Scientist: How does a binder grip a site made of loops, where charged, polar and greasy side chains lie side by side? Our target is a partial protein sequence from Paramuricea clavata, possibly a single domain.

Target: MFQDTDYNFALLKPTAQSSTLRHSDVGYFLSKYAVDGIKADSCKTTGIASCAHLSSVENQWWRVDFQILIPVARVVFTNRKDYPGHNGLANFEIKIGNSLENEGRNNPKCGGQHSVPHAETKEISCLPPLIGRYLVVQSFHSQLLLIIEIEVFAAGL

Starting minibinder, 66 residues: PTRLEKLEEILDEFKASKDPNKKKYAVEALMNVVPDIVDKEQGANLLLFDDFLLEAYIDTLIEEEQ

The predicted pose of the binder on its target:
Amino acid sequence: MFQDTDYNFALLKPTAQSSTLRHSDVGYFLSKYAVDGIKADSCKTTGIASCAHLSSVENQWWRVDFQILIPVARVVFTNRKDYPGHNGLANFEIKIGNSLENEGRNNPKCGGQHSVPHAETKEISCLPPLIGRYLVVQSFHSQLLLIIEIEVFAAGL
Amino acid sequence: PTRLEKLEEILDEFKASKDPNKKKYAVEALMNVVPDIVDKEQGANLLLFDDFLLEAYIDTLIEEEQ
């Protein structure tokens, strides 16, 4: 299974999110920054936005399109390491499937409700693996969703 | 003044202020100007933001108004 742990199916894949935060000094916190392969410590570096960051708590979601069907087994989240008072990954669900109905939020759920502690990287397992083209992170937390990086690994050979 | 002008004023005052209560004043002003977006619950959440994040939030509202 070492090939599955080495291949991130989310890397540089098309993304979307329900809202996008902007700061005039650093730019837009685009959905694609969650899958750019850069595990920055903060959402800003040298005047450039470095994470996916939403701007509204209303039905907040982030999505990646793998462009193929994969059996998702593990999803790894990297949280920000600065600003310990803000944790946008404190209460979320992962939806994985083949439908864009309701922006992909109606797809089957990987496990239950999840959290990633501040400053941590956490692996979440889908047991059993879920086959899908789309992965959606849907937050139910009152703080804005943000993702430094998300990595997605498929079930084995 | 327009809603856009009010939001710009809130951001400018927040960025310029040295008052330790500036965040509270900015959030109160947001609740008056955009109550449909910043209600009581969201106002409480905004008070937990650091200055950078609150600036970003207001800046995003300004852009959406344009």

Colleague: It has to cover nonpolar surfaces while finding partners for the polar groups it takes out of water. All structures and outcomes here are computed, not measured.

Scientist: What happens to binding if we go with Thr60Asp, in helix 4?

Colleague: Predicted binding gets weaker. Threonine hydrogen-bonds to the backbone of target Arg22, and with aspartate the binder has no reliable placement. A carboxylate may be a poor substitute for that hydroxyl.

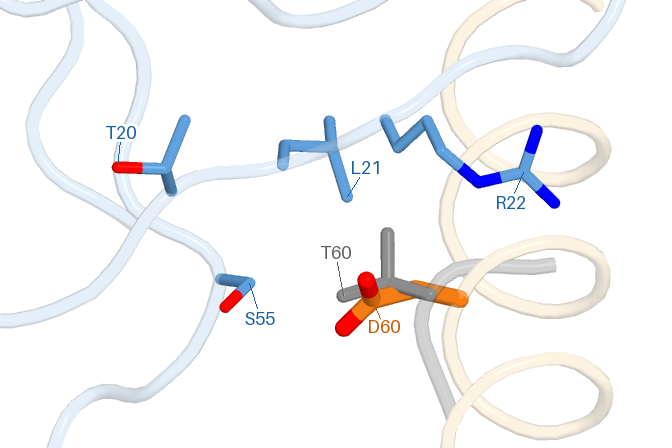
Thr60Asp near target Thr20, Leu21, Arg22 and Ser55, with the old side chain gray, the new one orange and target residues blue. Only one of the repeated predictions is pictured each time, with dashes for its possible hydrogen bonds; a bond that most other predictions lack is treated as absent in the text.

Scientist: Briefly, how does Ala56Leu change binding?

Colleague: It sharply erodes predicted binding. This helix 4 alanine rests against target Leu21 and His23. Leucine yields no convincing complex, probably because there is too little room.

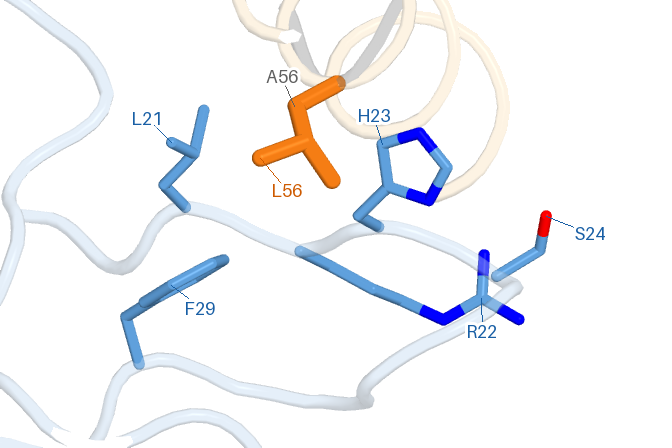
Ala56Leu overlaid on the earlier pose, near target Leu21 and His23.

Scientist: What happens when the binder carries Asp59Gln?

Colleague: Predicted binding improves, making this the current lead. The helix 4 position gives up a salt bridge with target Arg22, but keeps its hydrogen bond to the backbone of target Ser24 and adds one to that side chain. Glutamine's longer reach may help. Elsewhere, binder Gln42 now packs against target Val57, and binder Glu55 against target His23.

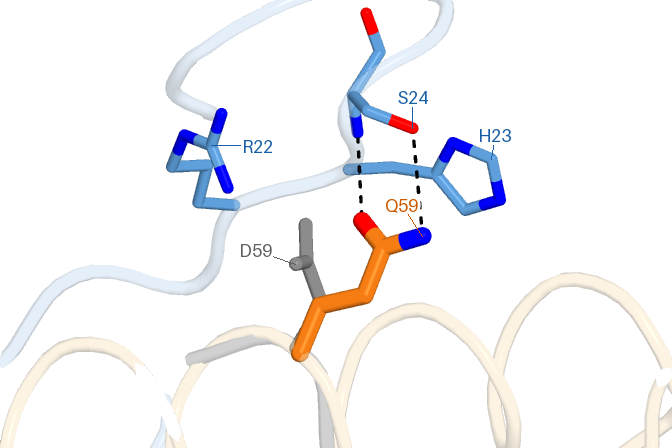
Asp59Gln beside target Arg22, His23 and Ser24.

Scientist: Is Phe52Glu better, worse or a tie?

Colleague: Far worse, as modelled. The helix 4 phenylalanine nestles among target His23, Val26, Phe29 and Lys44. Glutamate leaves the docking uncertain, plausibly because burying charge in this largely nonpolar patch is costly.

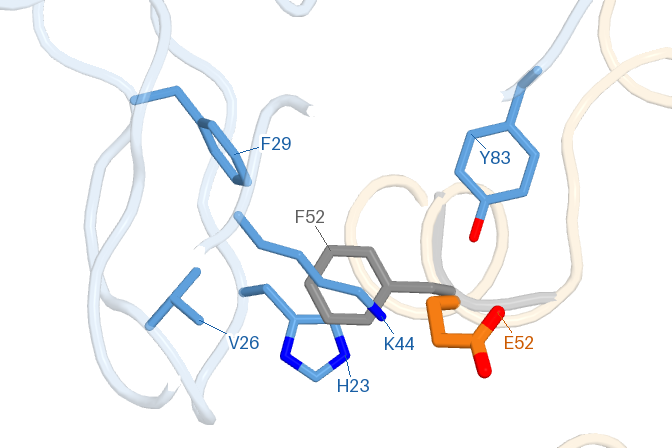
Phe52Glu overlaid on the earlier pose, near target His23, Val26, Phe29 and Lys44.

Scientist: Would Gln59Ile hurt how the binder sticks?

Colleague: Yes, it's predicted to hurt badly. Isoleucine leans on target His23 but cannot make glutamine's hydrogen bonds to target Ser24, and binder Glu55 loses its bond to that histidine. The position seems to suit a neutral hydrogen-bonding group.

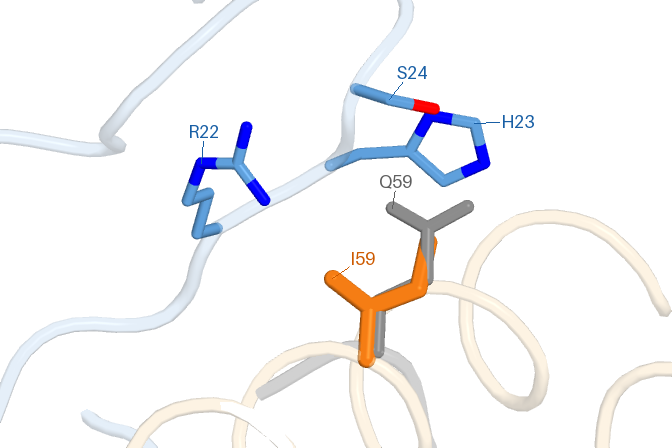
Gln59Ile beside target Arg22, His23 and Ser24.

Scientist: Would swapping the current lead for the Asp50Ile design improve things?

Colleague: No, a large predicted setback. This loop aspartate lies against target Tyr83 and hydrogen-bonds to it. Isoleucine's side chain cannot make that bond, which may be why no dependable binding arrangement emerges.

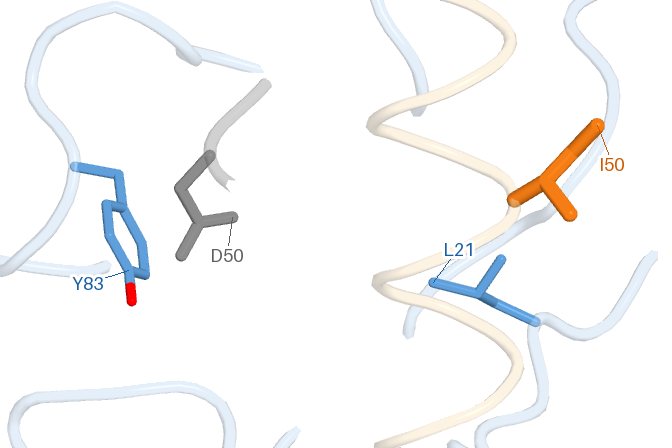
Asp50Ile overlaid on the earlier pose, near target Leu21 and Tyr83.

Scientist: What if we go with Leu53Gln?

Colleague: Modelled binding improves, so it joins Asp59Gln in the current lead. From helix 4, leucine only grazes target Leu21, His53, Arg80 and His86. Glutamine hydrogen-bonds to target His53 and Arg80, apparently a better match for these polar surroundings. Binder Leu48 also gains contact with target Gln143, while binder Gln42 loses its packing against target Val57.

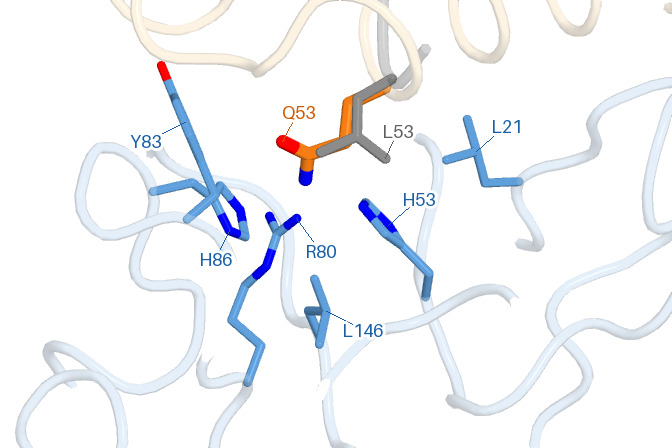
Leu53Gln among target Leu21, His53, Arg80 and His86.

Scientist: What does Glu55Arg do?

Colleague: It greatly erodes computed binding. The helix 4 glutamate touches and hydrogen-bonds to target His23, whereas the arginine design cannot be placed with confidence. The histidine may need an acceptor here, and arginine offers donors.

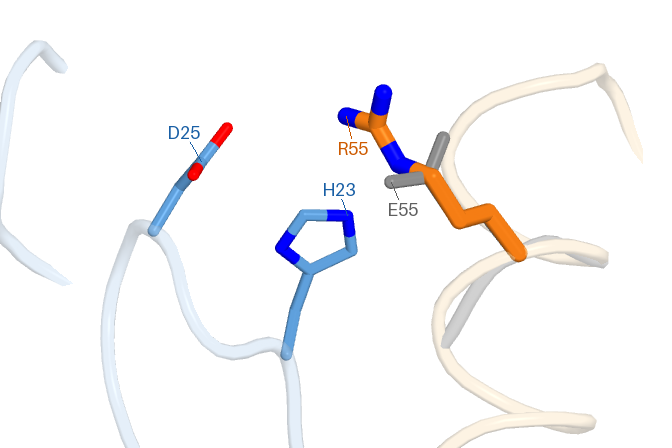
Glu55Arg overlaid on the earlier pose, near target His23 and Asp25.

Scientist: And when the binder carries Phe52Asp?

Colleague: Binding is expected to deteriorate severely. In the current lead, the ring contacts target His23, Val26 and Lys44. Aspartate, like glutamate, gives no trustworthy pose, again suggesting that an acid cannot replace this nonpolar bulk.

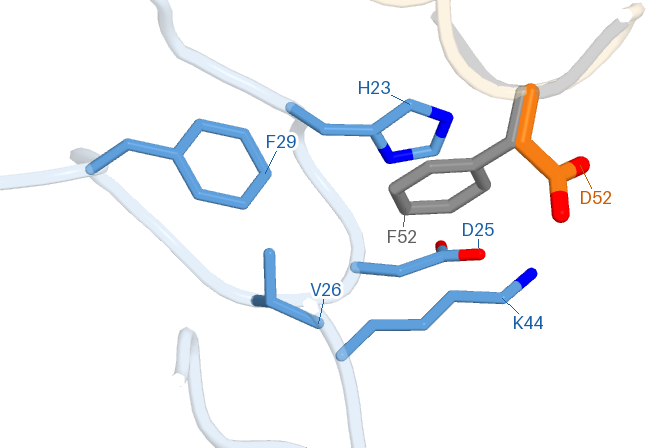
Phe52Asp overlaid on the earlier pose, near target His23, Asp25, Val26 and Lys44.

Scientist: How would you tag Asn45Tyr: better, worse or tie?

Colleague: Much worse, by prediction. In helix 3, asparagine hydrogen-bonds to both the backbone and side chain of target Ser142. Tyrosine trades those bonds for packing along target His141, Ser142 and Gln143. Binder Glu41 gains a hydrogen bond to target Ser142 and binder Thr60 meets target Ser55, but binder Leu48 loses target Gln143. The added contacts apparently don't make up for the small amide's fit.

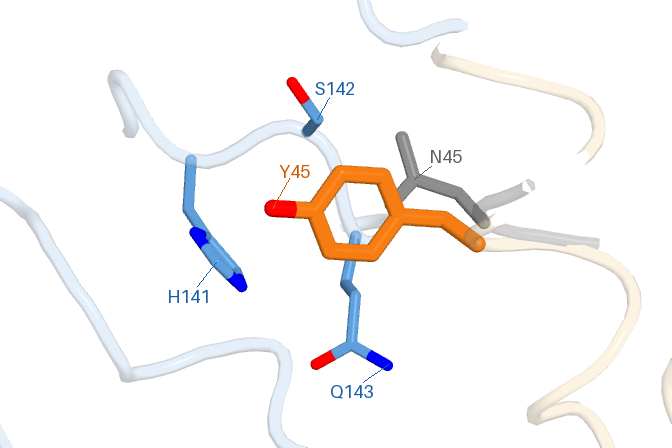
Asn45Tyr beside target His141, Ser142 and Gln143.

Scientist: Would Asp50Val hurt binding?

Colleague: Yes, the predicted damage is large. In the current lead, aspartate forms a salt bridge with target Arg80 and rests on target Tyr83, despite the like charge of target Asp82 nearby. Valine, like isoleucine, leaves the complex in doubt, so the carboxylate seems worth that repulsion.

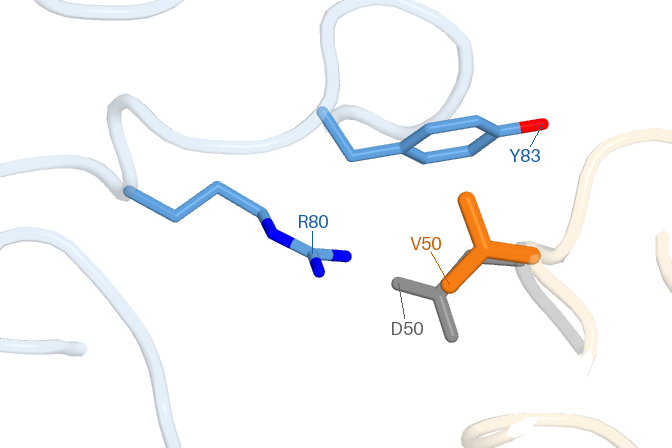
Asp50Val overlaid on the earlier pose, near target Arg80 and Tyr83.

Scientist: Would switching to Glu41Arg improve on the current lead?

Colleague: No, a major computed setback. This helix 3 glutamate sits against target Ser142. Arginine merely brushes target Phe140 and Ser142, and binder Tyr57 loses its packing with target Leu144. Whether charge or size is responsible is unclear.

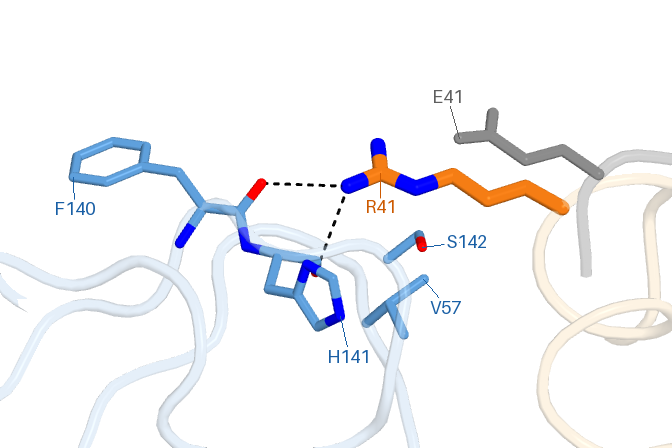
Glu41Arg near target Phe140, His141 and Ser142.

Scientist: What happens with Leu48Glu?

Colleague: Predicted binding gets much weaker. This helix 3 residue keeps its backbone hydrogen bond to target Tyr83 but stops packing against target Gln143. Binder Gln53 gains a hydrogen bond to target His86, yet leucine's nonpolar contact seems to matter more.

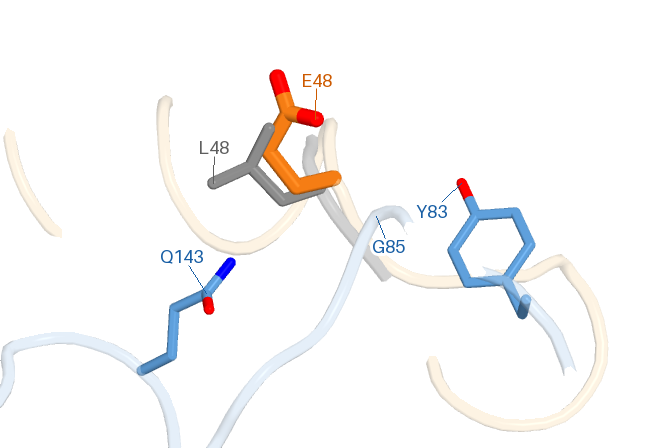
Leu48Glu near target Tyr83, Gly85 and Gln143.

Scientist: Tell me briefly how Gln42Asn changes binding.

Colleague: It boosts predicted binding and is kept in the current lead. Both amides, on helix 3, only skim target Val57 and Ser142, so local contacts don't explain the gain. A hydrogen bond from binder Gln53 to target His86 appears here too and may contribute.

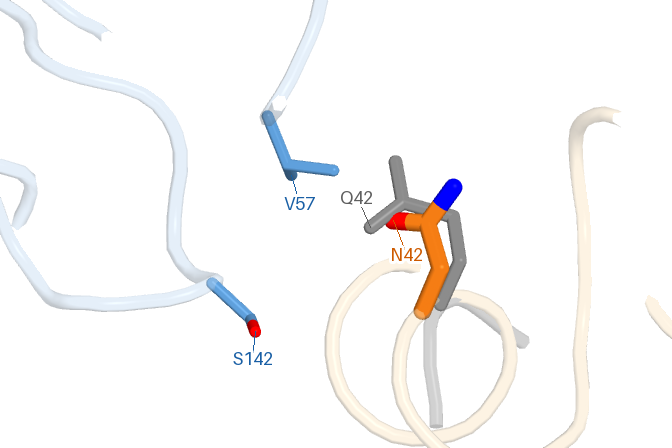
Gln42Asn near target Val57 and Ser142.

Scientist: What if the binder carries Asn42Tyr?

Colleague: Modelled binding deteriorates sharply. Tyrosine packs against target Val57, which asparagine hardly reaches, and binder Gln53 settles against target His86. However, binder Asn45 loses packing with target Gln143, as does binder Tyr57 with target Leu144. The bulky ring may nudge the interface out of position.

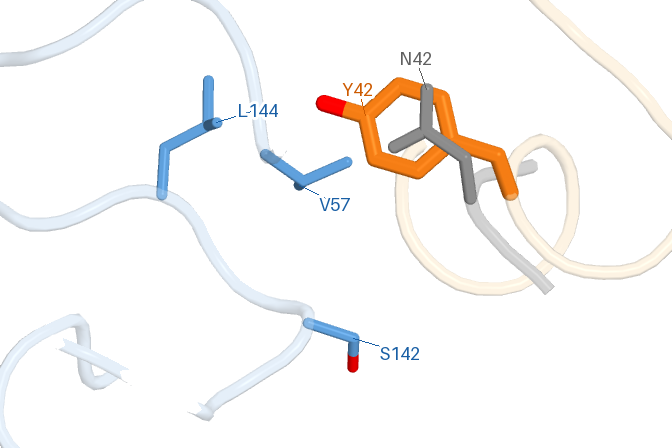
Asn42Tyr near target Val57, Ser142 and Leu144.

Scientist: Better, worse or tie for Tyr57Phe?

Colleague: Far worse in the prediction. This helix 4 tyrosine rests on target Leu144, while phenylalanine makes only glancing contact with target Leu21 and Ser55. Binder Leu48 also loses target Gln143, and binder Glu63 its salt bridge with target Arg22. The hydroxyl may help seat the ring, though the contacts don't show how.

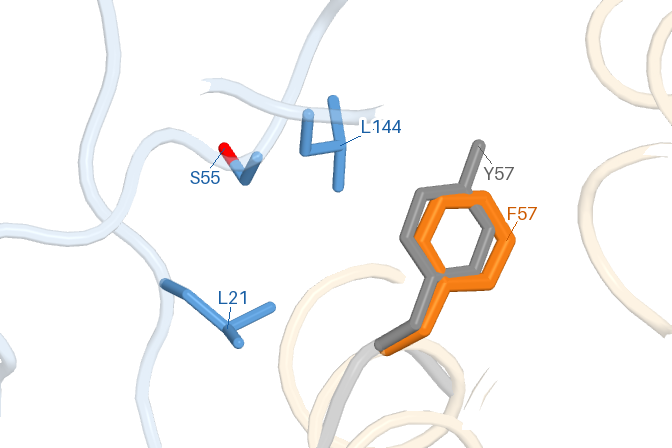
Tyr57Phe near target Leu21, Ser55 and Leu144.

Scientist: Would Glu55Val hurt the binder's grip?

Colleague: Yes, it's expected to hurt greatly. Valine still touches target His23 but loses the hydrogen bond. Binder Phe52 gains target Phe29, while binder Asn45 and Leu48 lose packing with target Gln143, and binder Gln59 with target His23. As with arginine, a missing acceptor may be the cause.

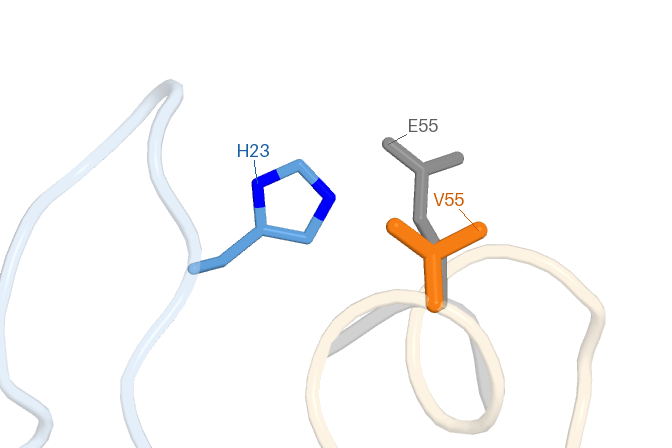
Glu55Val beside target His23.

Scientist: Which design is best overall?

Colleague: Gln42Asn+Leu53Gln+Asp59Gln, which has a confidently modelled interface and is predicted to bind far better than the start.

Its sequence: PTRLEKLEEILDEFKASKDPNKKKYAVEALMNVVPDIVDKENGANLLLFDDFQLEAYIQTLIEEEQ

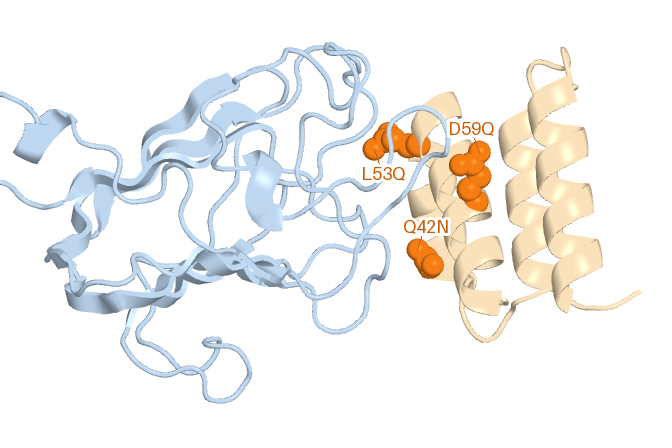
The final complex, with the target pale blue, the binder pale orange and the Gln42Asn+Leu53Gln+Asp59Gln side chains as orange spheres.

Scientist: So what does this target want from a binder?

Colleague: The predictions favor close packing combined with well-placed hydrogen bonds. On binder helix 4, that means Phe52's nonpolar ring against target His23, Val26 and Lys44, a small Ala56 beside target Leu21, and Tyr57, hydroxyl included, on target Leu144.

Among that helix's polar positions, they favor Gln53 for target His53, Arg80 and His86, Glu55 for target His23, Gln59 for target Ser24, and Thr60 for the backbone of target Arg22. Binder Glu63 engages target Arg22 and Tyr28, though no mutation tests it.

In the binder's preceding loop, they favor an acidic Asp50 by target Arg80 and Tyr83; its neighbor Phe49, also untested, covers target His86 and Leu144. Binder helix 3 does best with Glu41 and Asn45 at target Ser142, a nonpolar Leu48 on target Gln143, and a compact Asn42.

They argue against added bulk at binder positions 42, 45 and 56, acids at 48, 52 and 60, arginine at 41 and 55, and branched hydrophobic side chains in place of the polar groups at 50, 55 and 59.